Client: The target is UvsY, the recombination mediator protein of bacteriophage T4. The binder is a 63-residue minibinder.

Target sequence, UvsY: MNLETIQEMWSKDSIIDPDELHTASLDVPRLHSKYFQLYNDLKLLRARAKKVQQSVYHERHLYYSGKAEPEIYEKDPFPYKVREKDALQRYLDADEKLTTALLKVEYYDVMLDYLTDIIKVVQNRTFQIKNAIDWQKFIRGYDS
Starting binder: SPSFVRRYMRLARSLRSALSRLSEAVESGDEEAYIRADAEFGELSKQMAEVEEEVDAYFEEDD

The predicted pose of the binder on its target:
Amino acid sequence: MNLETIQEMWSKDSIIDPDELHTASLDVPRLHSKYFQLYNDLKLLRARAKKVQQSVYHERHLYYSGKAEPEIYEKDPFPYKVREKDALQRYLDADEKLTTALLKVEYYDVMLDYLTDIIKVVQNRTFQIKNAIDWQKFIRGYDS
Amino acid sequence: SPSFVRRYMRLARSLRSALSRLSEAVESGDEEAYIRADAEFGELSKQMAEVEEEVDAYFEEDD
């Protein structure tokens, strides 16, 4: 599940046929349940991505501190033992593996916030469709 | 060294910026602003899908 898939789903679900307002109104609880379920599923995936990020943070912290396994330094030499907290943080901030893990968590946060906006639109649509249906009943009764 | 990391960072920032505009449009009820921001968001989402394959492969290589 990625953001492109969510956006494509919503591009289809967001369409309201003005000739089928009663059907659209009845479908709103299904749409809400669908996107709320996606939201909950992505929260779990975000939690997994966050655990990976924490593991990578620990791994890179050991590496720059000179405390990683000797095999790590044989593959990727780092001849310094960074001891000062501010200097260590600067190395961590520049670390590509840790940055990638942090960005994956941020990507899930973007997906969750997008779904929050979708759910707000769906909730507001319930009210708008009901008003449109009531207006059509008024017009037809008055004009027939 | 993965050249995709800078692209991933830029896309994440752009997605967050587009999402902020989407959220503002939702709160204000501004339909035109919503349509413009969602179109930009959709385009960025496609570009992110391309990078995401590289990100997943990057972490699998550490097996």

Where does the binder sit?

Consultant: On a mostly helical face of UvsY. The target's L3, L103, V110 and V121 offer greasy patches, Y107 and Y114 add aromatic rings, and charges surround them: acidic E4, E96, E106, D113 and D117, basic K97, K104 and K120. Two binder helices cover this face. In helix 1, Y8, L15 and L19 face the target, while R16 and E27 form salt bridges. Helix 2 adds F41, E52 and F59. Everything here, structures and outcomes alike, is a model's prediction; nothing has been measured at the bench.

Client: Start with S1L/A12H/L15F. On the binder, S1 hydrogen-bonds to target E96, A12 only grazes L103, and L15 rests against L3. Before I put this mutant on the order sheet, tell me: is it predicted to hurt binding to the target?

Consultant: Yes, predicted binding suffers badly, so the working design stays as it is. L1 still touches E96 but loses the hydrogen bond. H12 reaches L103, E106 and Y107, and F15 touches L3 and V110. Elsewhere, R16 loses its salt bridge with D113. The larger side chains may disturb their neighbors, though the three swaps can't be separated.

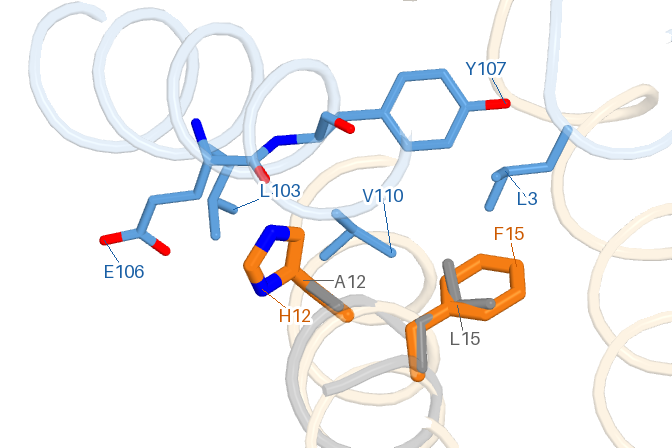
A12H and L15F near target residues L3, L103, E106, Y107 and V110, with old side chains gray, new ones orange and the target blue. Here and below, any dashes link polar atoms that lie close in one sampled model; the text goes by what most predictions agree on, which may be fewer bonds.

Client: Next, R16K/E27L/V55T. R16 bridges E106 and D113, E27 bridges K120, and V55 lies against T100. Does this reduce the binder's predicted affinity for the target?

Consultant: Yes, it reduces it by a wide margin in the model, and we keep the working design. No reliable placement comes out for the mutant, so there are no new contacts to read. One plausible factor is E27L, which removes the negative charge facing K120. R16K keeps its positive charge, yet may still contribute.

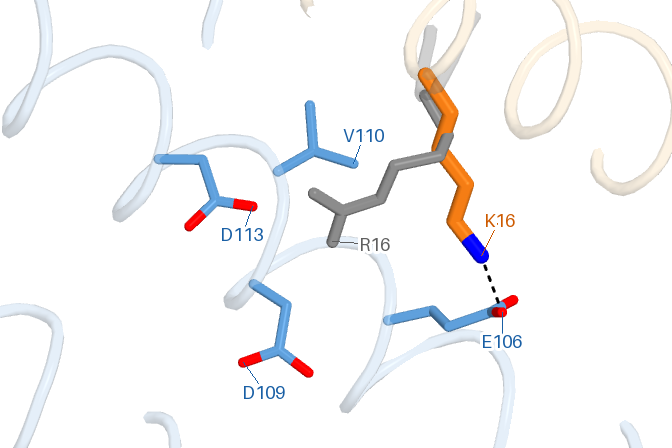
R16K beside target residues E106, D109, V110 and D113.

Client: What about P2I/V5A/V55S? P2 grazes E96, V5 brushes E96, T99, T100 and L103, and V55 sits on T100. Would this be a step backward for the binder, as predicted?

Consultant: Yes, predicted binding worsens greatly, and the swaps are dropped. Again the model can't settle the mutant on the target. V5A and V55S both trim greasy side chains near the T99 and T100 stretch, which probably weakens packing there. P2I changed at the same time, so its share is unknown.

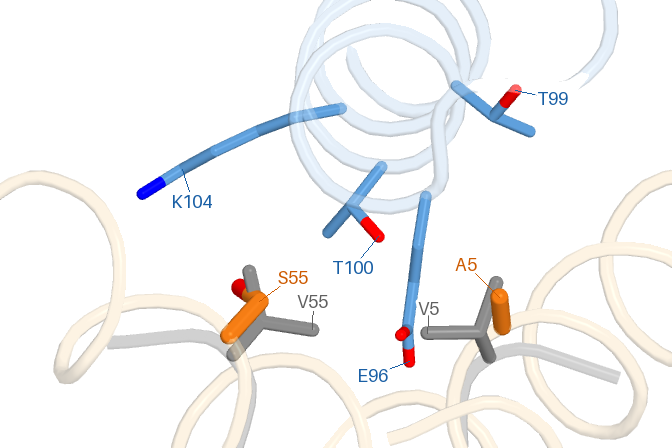
V5A and V55S near target residues E96, T99, T100 and K104.

Client: Now the same three positions with bigger side chains: P2V/V5I/V55I. The old contacts are the ones just described. Does this variant still hold onto the target as well as before, in the prediction?

Consultant: No, it is predicted to hold on much less well, so the working design is unchanged. V2 now touches E96, I5 reaches E96 and L103, and I55 moves from T100 to K104. But Y8 loses T100 and its hydrogen bond to the backbone of K104, gaining only Y107. The added bulk may crowd Y8.

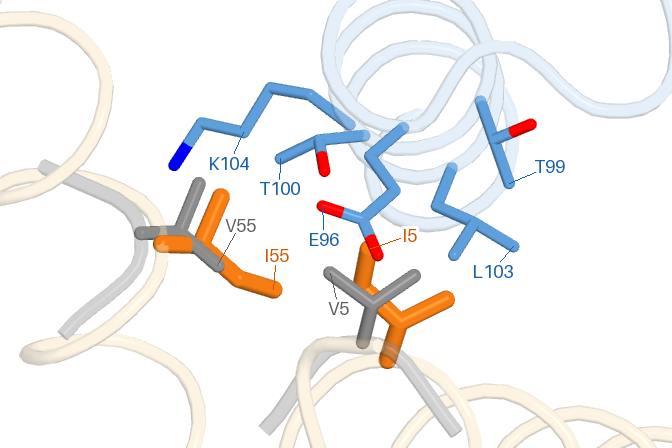
V5I and V55I near target residues E96, T99, T100, L103 and K104.

Client: Then Y8M/M9L/L15M. Y8 covers T100, L103 and K104 and hydrogen-bonds to K104's backbone. M9 touches L103, and L15 touches L3. Determine whether predicted binding rises.

Consultant: No, it falls, a plain loss by prediction, and none of the three is kept. M8 retains only L103. L9 still meets L103, while M15 trades L3 for V110. Binder F4 picks up T100, which doesn't make up for the rest. Losing the aromatic ring at position 8 is a likely contributor.

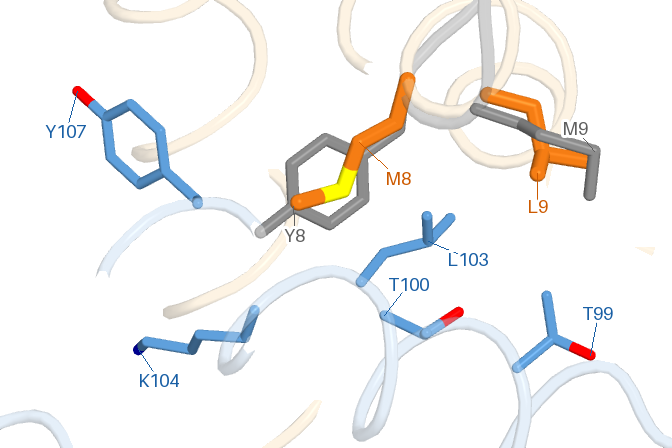
Y8M and M9L near target residues T99, T100, L103, K104 and Y107.

Client: Y8F/A12V/D62N keeps a ring at position 8. Y8's contacts are as before, A12 grazes L103, and D62 forms a salt bridge with K97. Is this variant predicted to be worse at binding than the working design?

Consultant: No, it's predicted to be better, a plain gain, and it becomes the working design. F8 gives up the hydrogen bond but keeps T100, L103 and K104 and adds Y107. V12 now rests on L103. N62 swaps the salt bridge for a backbone hydrogen bond to K97. Greasier side chains at 8 and 12 probably suit L103, but the three arrived together.

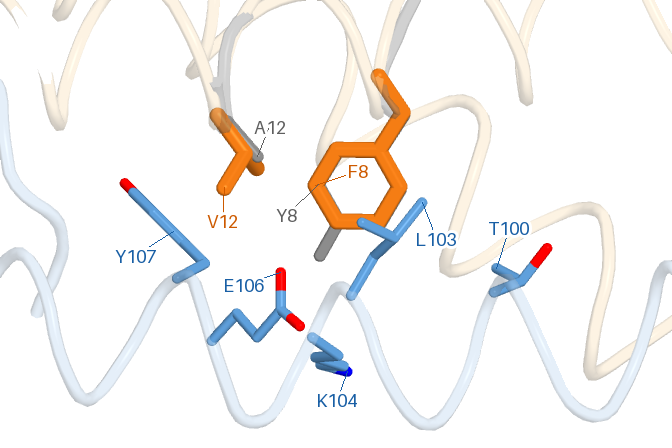
Y8F and A12V near target residues T100, L103, K104, E106 and Y107.

Client: From that new working design, V12S/K46R/E54D. V12 rests on L103, K46 lies along E4, and E54 has no steady target contact. Before I put it on the order sheet, tell me: is it predicted to hurt binding?

Consultant: Yes, predicted binding suffers, a plain drop, so V12, K46 and E54 stay. S12 and R46 keep their partners, and S1, M9 and L15 even gain contacts with E96, T99 and Y107. The contact list therefore doesn't explain the loss. A polar serine against greasy L103 is one possible reason.

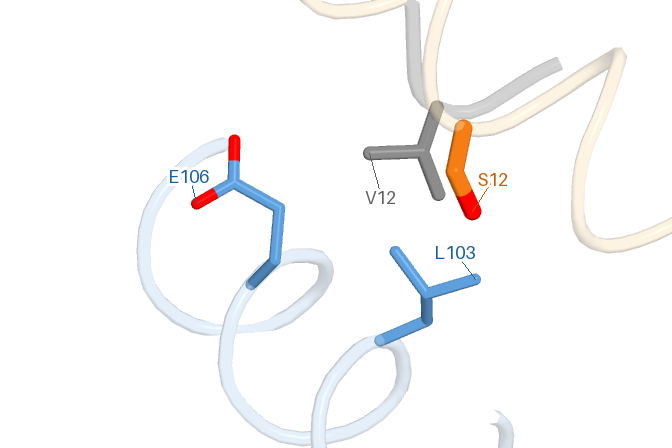
V12S near target residues L103 and E106.

Client: F8Y/E27R/E52Y next. F8 covers T100, L103, K104 and Y107. E27 now merely grazes K120, and E52 hydrogen-bonds to Y107 and packs against it. Does this reduce the predicted affinity?

Consultant: Yes, it reduces it sharply in the model, and the working design stands. The mutant gets no dependable placement. E27R puts a positive charge near the positive K120, which would be expected to repel. E52Y also replaces an acidic side chain beside Y107, so the blame can't be assigned.

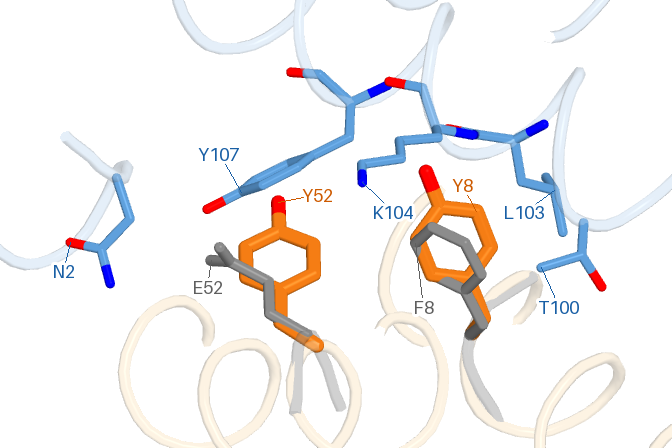
F8Y and E52Y, laid onto the earlier design's pose, near target residues N2, T100, L103, K104 and Y107.

Client: L15R/E52N/N62R. L15 sits on L3, E52 holds Y107, and N62's backbone hydrogen-bonds to K97. Would this be a step backward, by prediction?

Consultant: Yes, predicted binding worsens by a large margin, and nothing is carried forward. The model finds no trustworthy pose. L15R sets a charged side chain where a greasy one met L3, a likely cost. The other two swaps may matter as well.

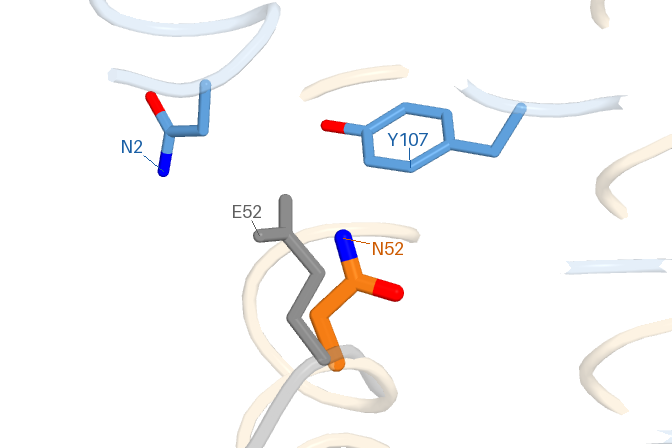
E52N, laid onto the earlier design's pose, near target residues N2 and Y107.

Client: S45R/K46H/A49K works around the acidic E4. S45 touches L3 and E4, K46 lies on E4, and A49 grazes N2 and E4. Does this variant hold onto the target as well as before, in the prediction?

Consultant: No, it is predicted to hold on far less well, and the working design remains. Yet R45 and K49 both form salt bridges with E4, and R45 adds a hydrogen bond to Q7. H46 loses its contact. These contacts don't explain so large a drop. Matching a charge is evidently no guarantee here.

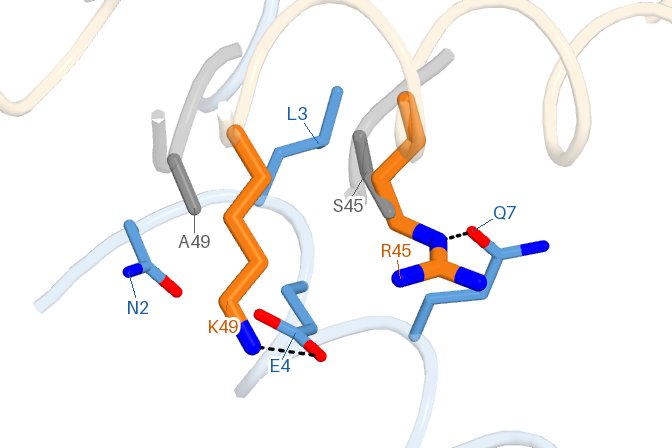
S45R and A49K near target residues N2, L3, E4 and Q7.

Client: M9F/V26I/N62Q. M9 touches L103, V26 touches V121, and N62 has that backbone hydrogen bond to K97. Determine whether predicted binding rises.

Consultant: No, it stays about flat in the model, so the mutant isn't adopted. F9 keeps L103, I26 keeps V121 and adds D117, and Q62 packs against K97 instead of hydrogen-bonding. At 9 and 26 one greasy side chain replaces another, which may be why little changes.

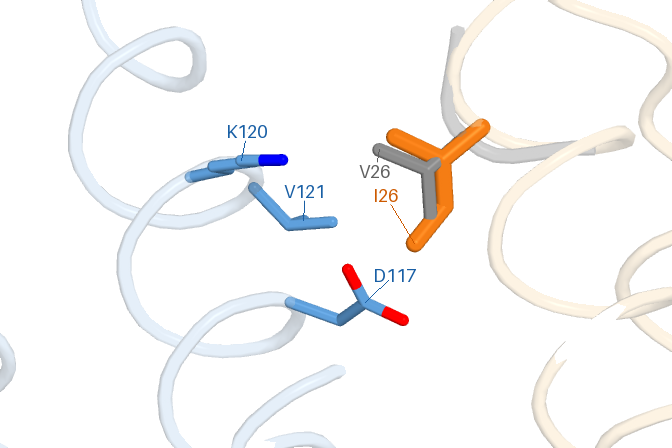
V26I near target residues D117, K120 and V121.

Client: P2H/L19Y/F41H. P2 grazes E96, L19 packs among V110, D113 and Y114, and F41 covers L3, V110 and Y114. Is this variant predicted to be worse than the working design?

Consultant: Yes, much worse by prediction, and we leave it behind. The binder shifts on the target. H2 gains a backbone hydrogen bond to E96, but Y19 touches only D117 and H41 just skims Q7. L22 loses Y114, and S23 loses its hydrogen bond to D117. More polar side chains at 19 and 41 probably fit this greasy patch poorly.

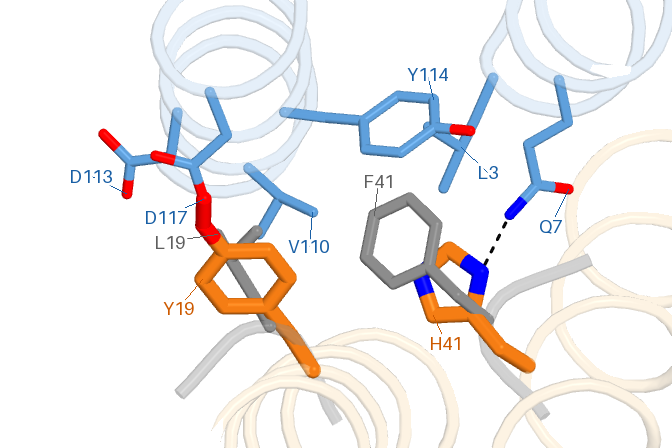
L19Y and F41H near target residues L3, Q7, V110, D113, Y114 and D117.

Client: L19F/S23A/M48Y keeps position 19 greasy. L19's contacts are as before, S23 hydrogen-bonds to D117, and M48 packs on Y107. Before I put it on the order sheet, is it predicted to hurt binding?

Consultant: Yes, predicted binding suffers heavily, and the working design holds. No firm placement emerges. S23A removes the side chain that hydrogen-bonds to D117, a likely loss, but the larger rings at 19 and 48 could be just as responsible.

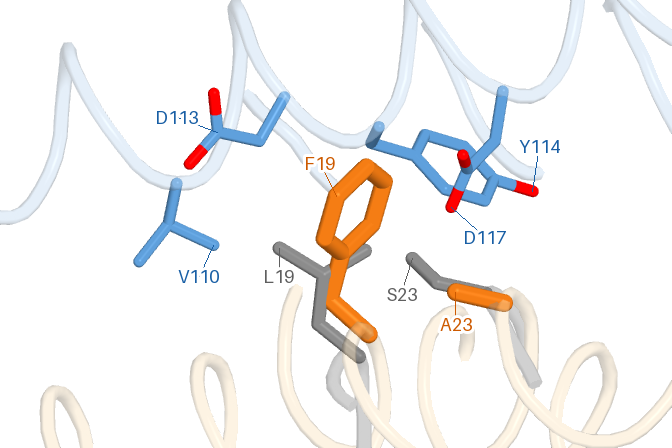
L19F and S23A, laid onto the earlier design's pose, near target residues V110, D113, Y114 and D117.

Client: L19R/S23F/V26L. The old contacts are L19 with V110, D113 and Y114, S23 with D117, and V26 with V121. Does this reduce the predicted affinity?

Consultant: Yes, it reduces it plainly, according to the model, so the swaps go no further. R19 gains a salt bridge with D117 but loses V110. F23 packs on D117 without the hydrogen bond, and L26 keeps V121. L22 drops Y114, and F41 drops V110. The new charge probably doesn't repay the lost greasy contact.

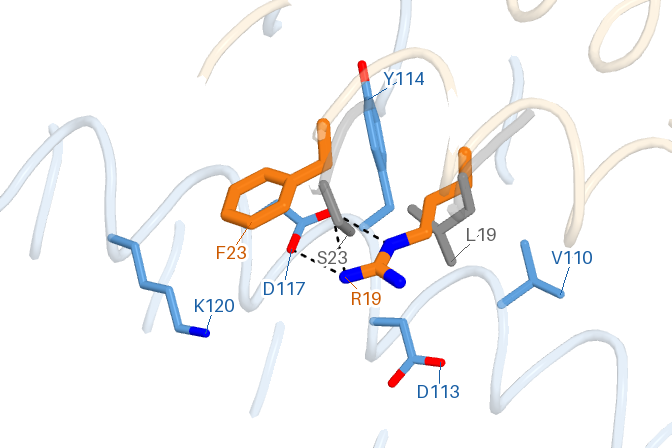
L19R and S23F near target residues V110, D113, Y114, D117 and K120.

Client: F8Y/E52Q/F59L. F8 covers T100, L103, K104 and Y107, E52 hydrogen-bonds to Y107 and packs on it, and F59 lies over K97, T100 and A101. Would this be a step backward, by prediction?

Consultant: No, more like standing still in the prediction, so the working design doesn't change. Y8 loses only Y107, Q52 keeps its packing but not its hydrogen bond, and L59 lets go of K97. L15 gains Y107. The side chains stay similar in size, which may explain the small effect.

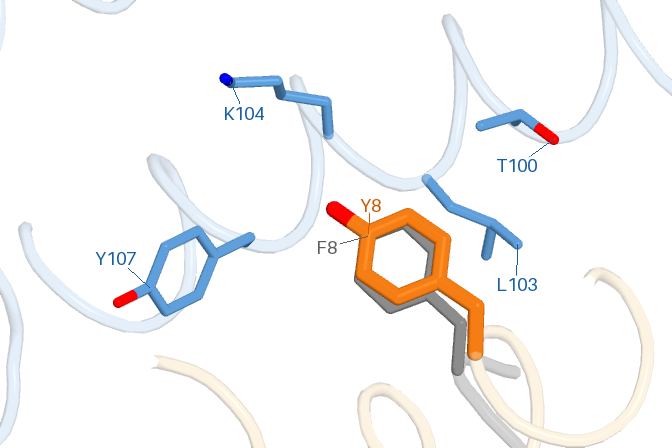
F8Y near target residues T100, L103, K104 and Y107.

Client: I35A/S45G/F59L. I35 has no steady target contact, S45 touches L3 and E4, and F59 is as just described. Does this variant still hold on as well as before, in the prediction?

Consultant: Yes, and even better, a plain predicted gain, so it becomes the working design. L59 covers T100, A101 and K104. G45 merely skims the target, and K46 loses E4. L15 gains Y107, while the backbones of F41 and E61 hydrogen-bond to Q7 and K97. Less bulk may let the binder settle closer, but no single swap can claim the credit.

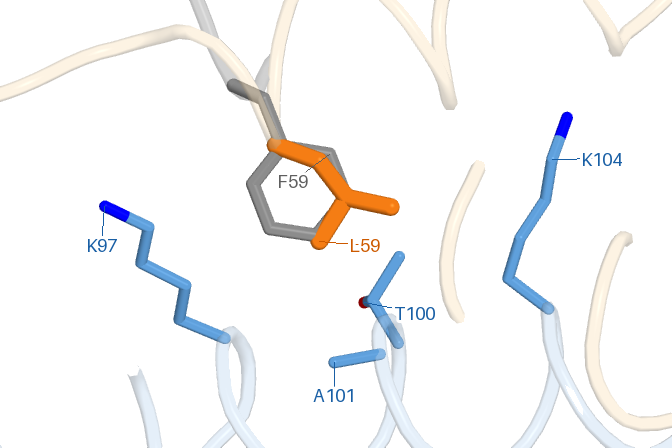
F59L near target residues K97, T100, A101 and K104.

Client: Which design is best overall?

Consultant: That last one. It carries Y8F/A12V/D62N and I35A/S45G/F59L, and is predicted to bind far better than the start.

Final binder: SPSFVRRFMRLVRSLRSALSRLSEAVESGDEEAYARADAEFGELGKQMAEVEEEVDAYLEEND

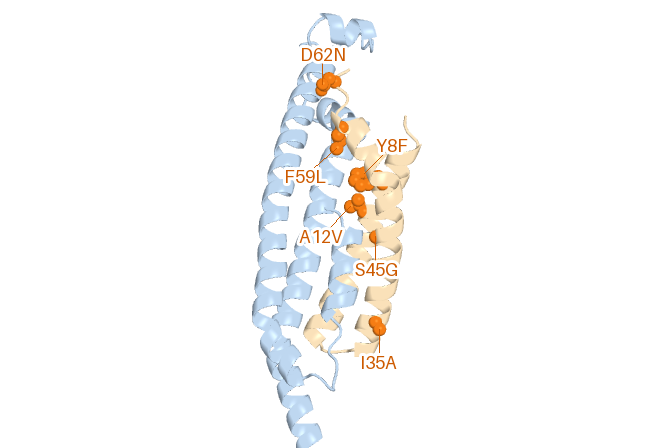
The whole final complex, target pale blue and binder pale orange, with the side chains that differ from the start as orange spheres.

Client: So what does this target want from a binder?

Consultant: The predictions favor a greasy stripe along helix 1. Keep an aromatic ring at 8, where F or Y serves, and valine at 12, facing L103. Keep leucine at 15 and 19: every replacement tried there came with a loss, though always in company. F41 completes the patch over L3, V110 and Y114, and position 59 accepts F or L.

Around that stripe, they favor R16 for E106 and D113, S23 for D117, and E27 for K120. At 52, beside Y107, E is the safe choice and Q looks tolerable. At 62, N or Q is acceptable near K97.

Avoid charged or more polar side chains at 15 and 19, and positive charge at 27. Be wary of adding positive side chains at 45 and 49 just to catch E4, and of altering P2, V5 or V55, since every mutant that did so was predicted to lose. Most swaps came in threes, so these are leanings, not proofs.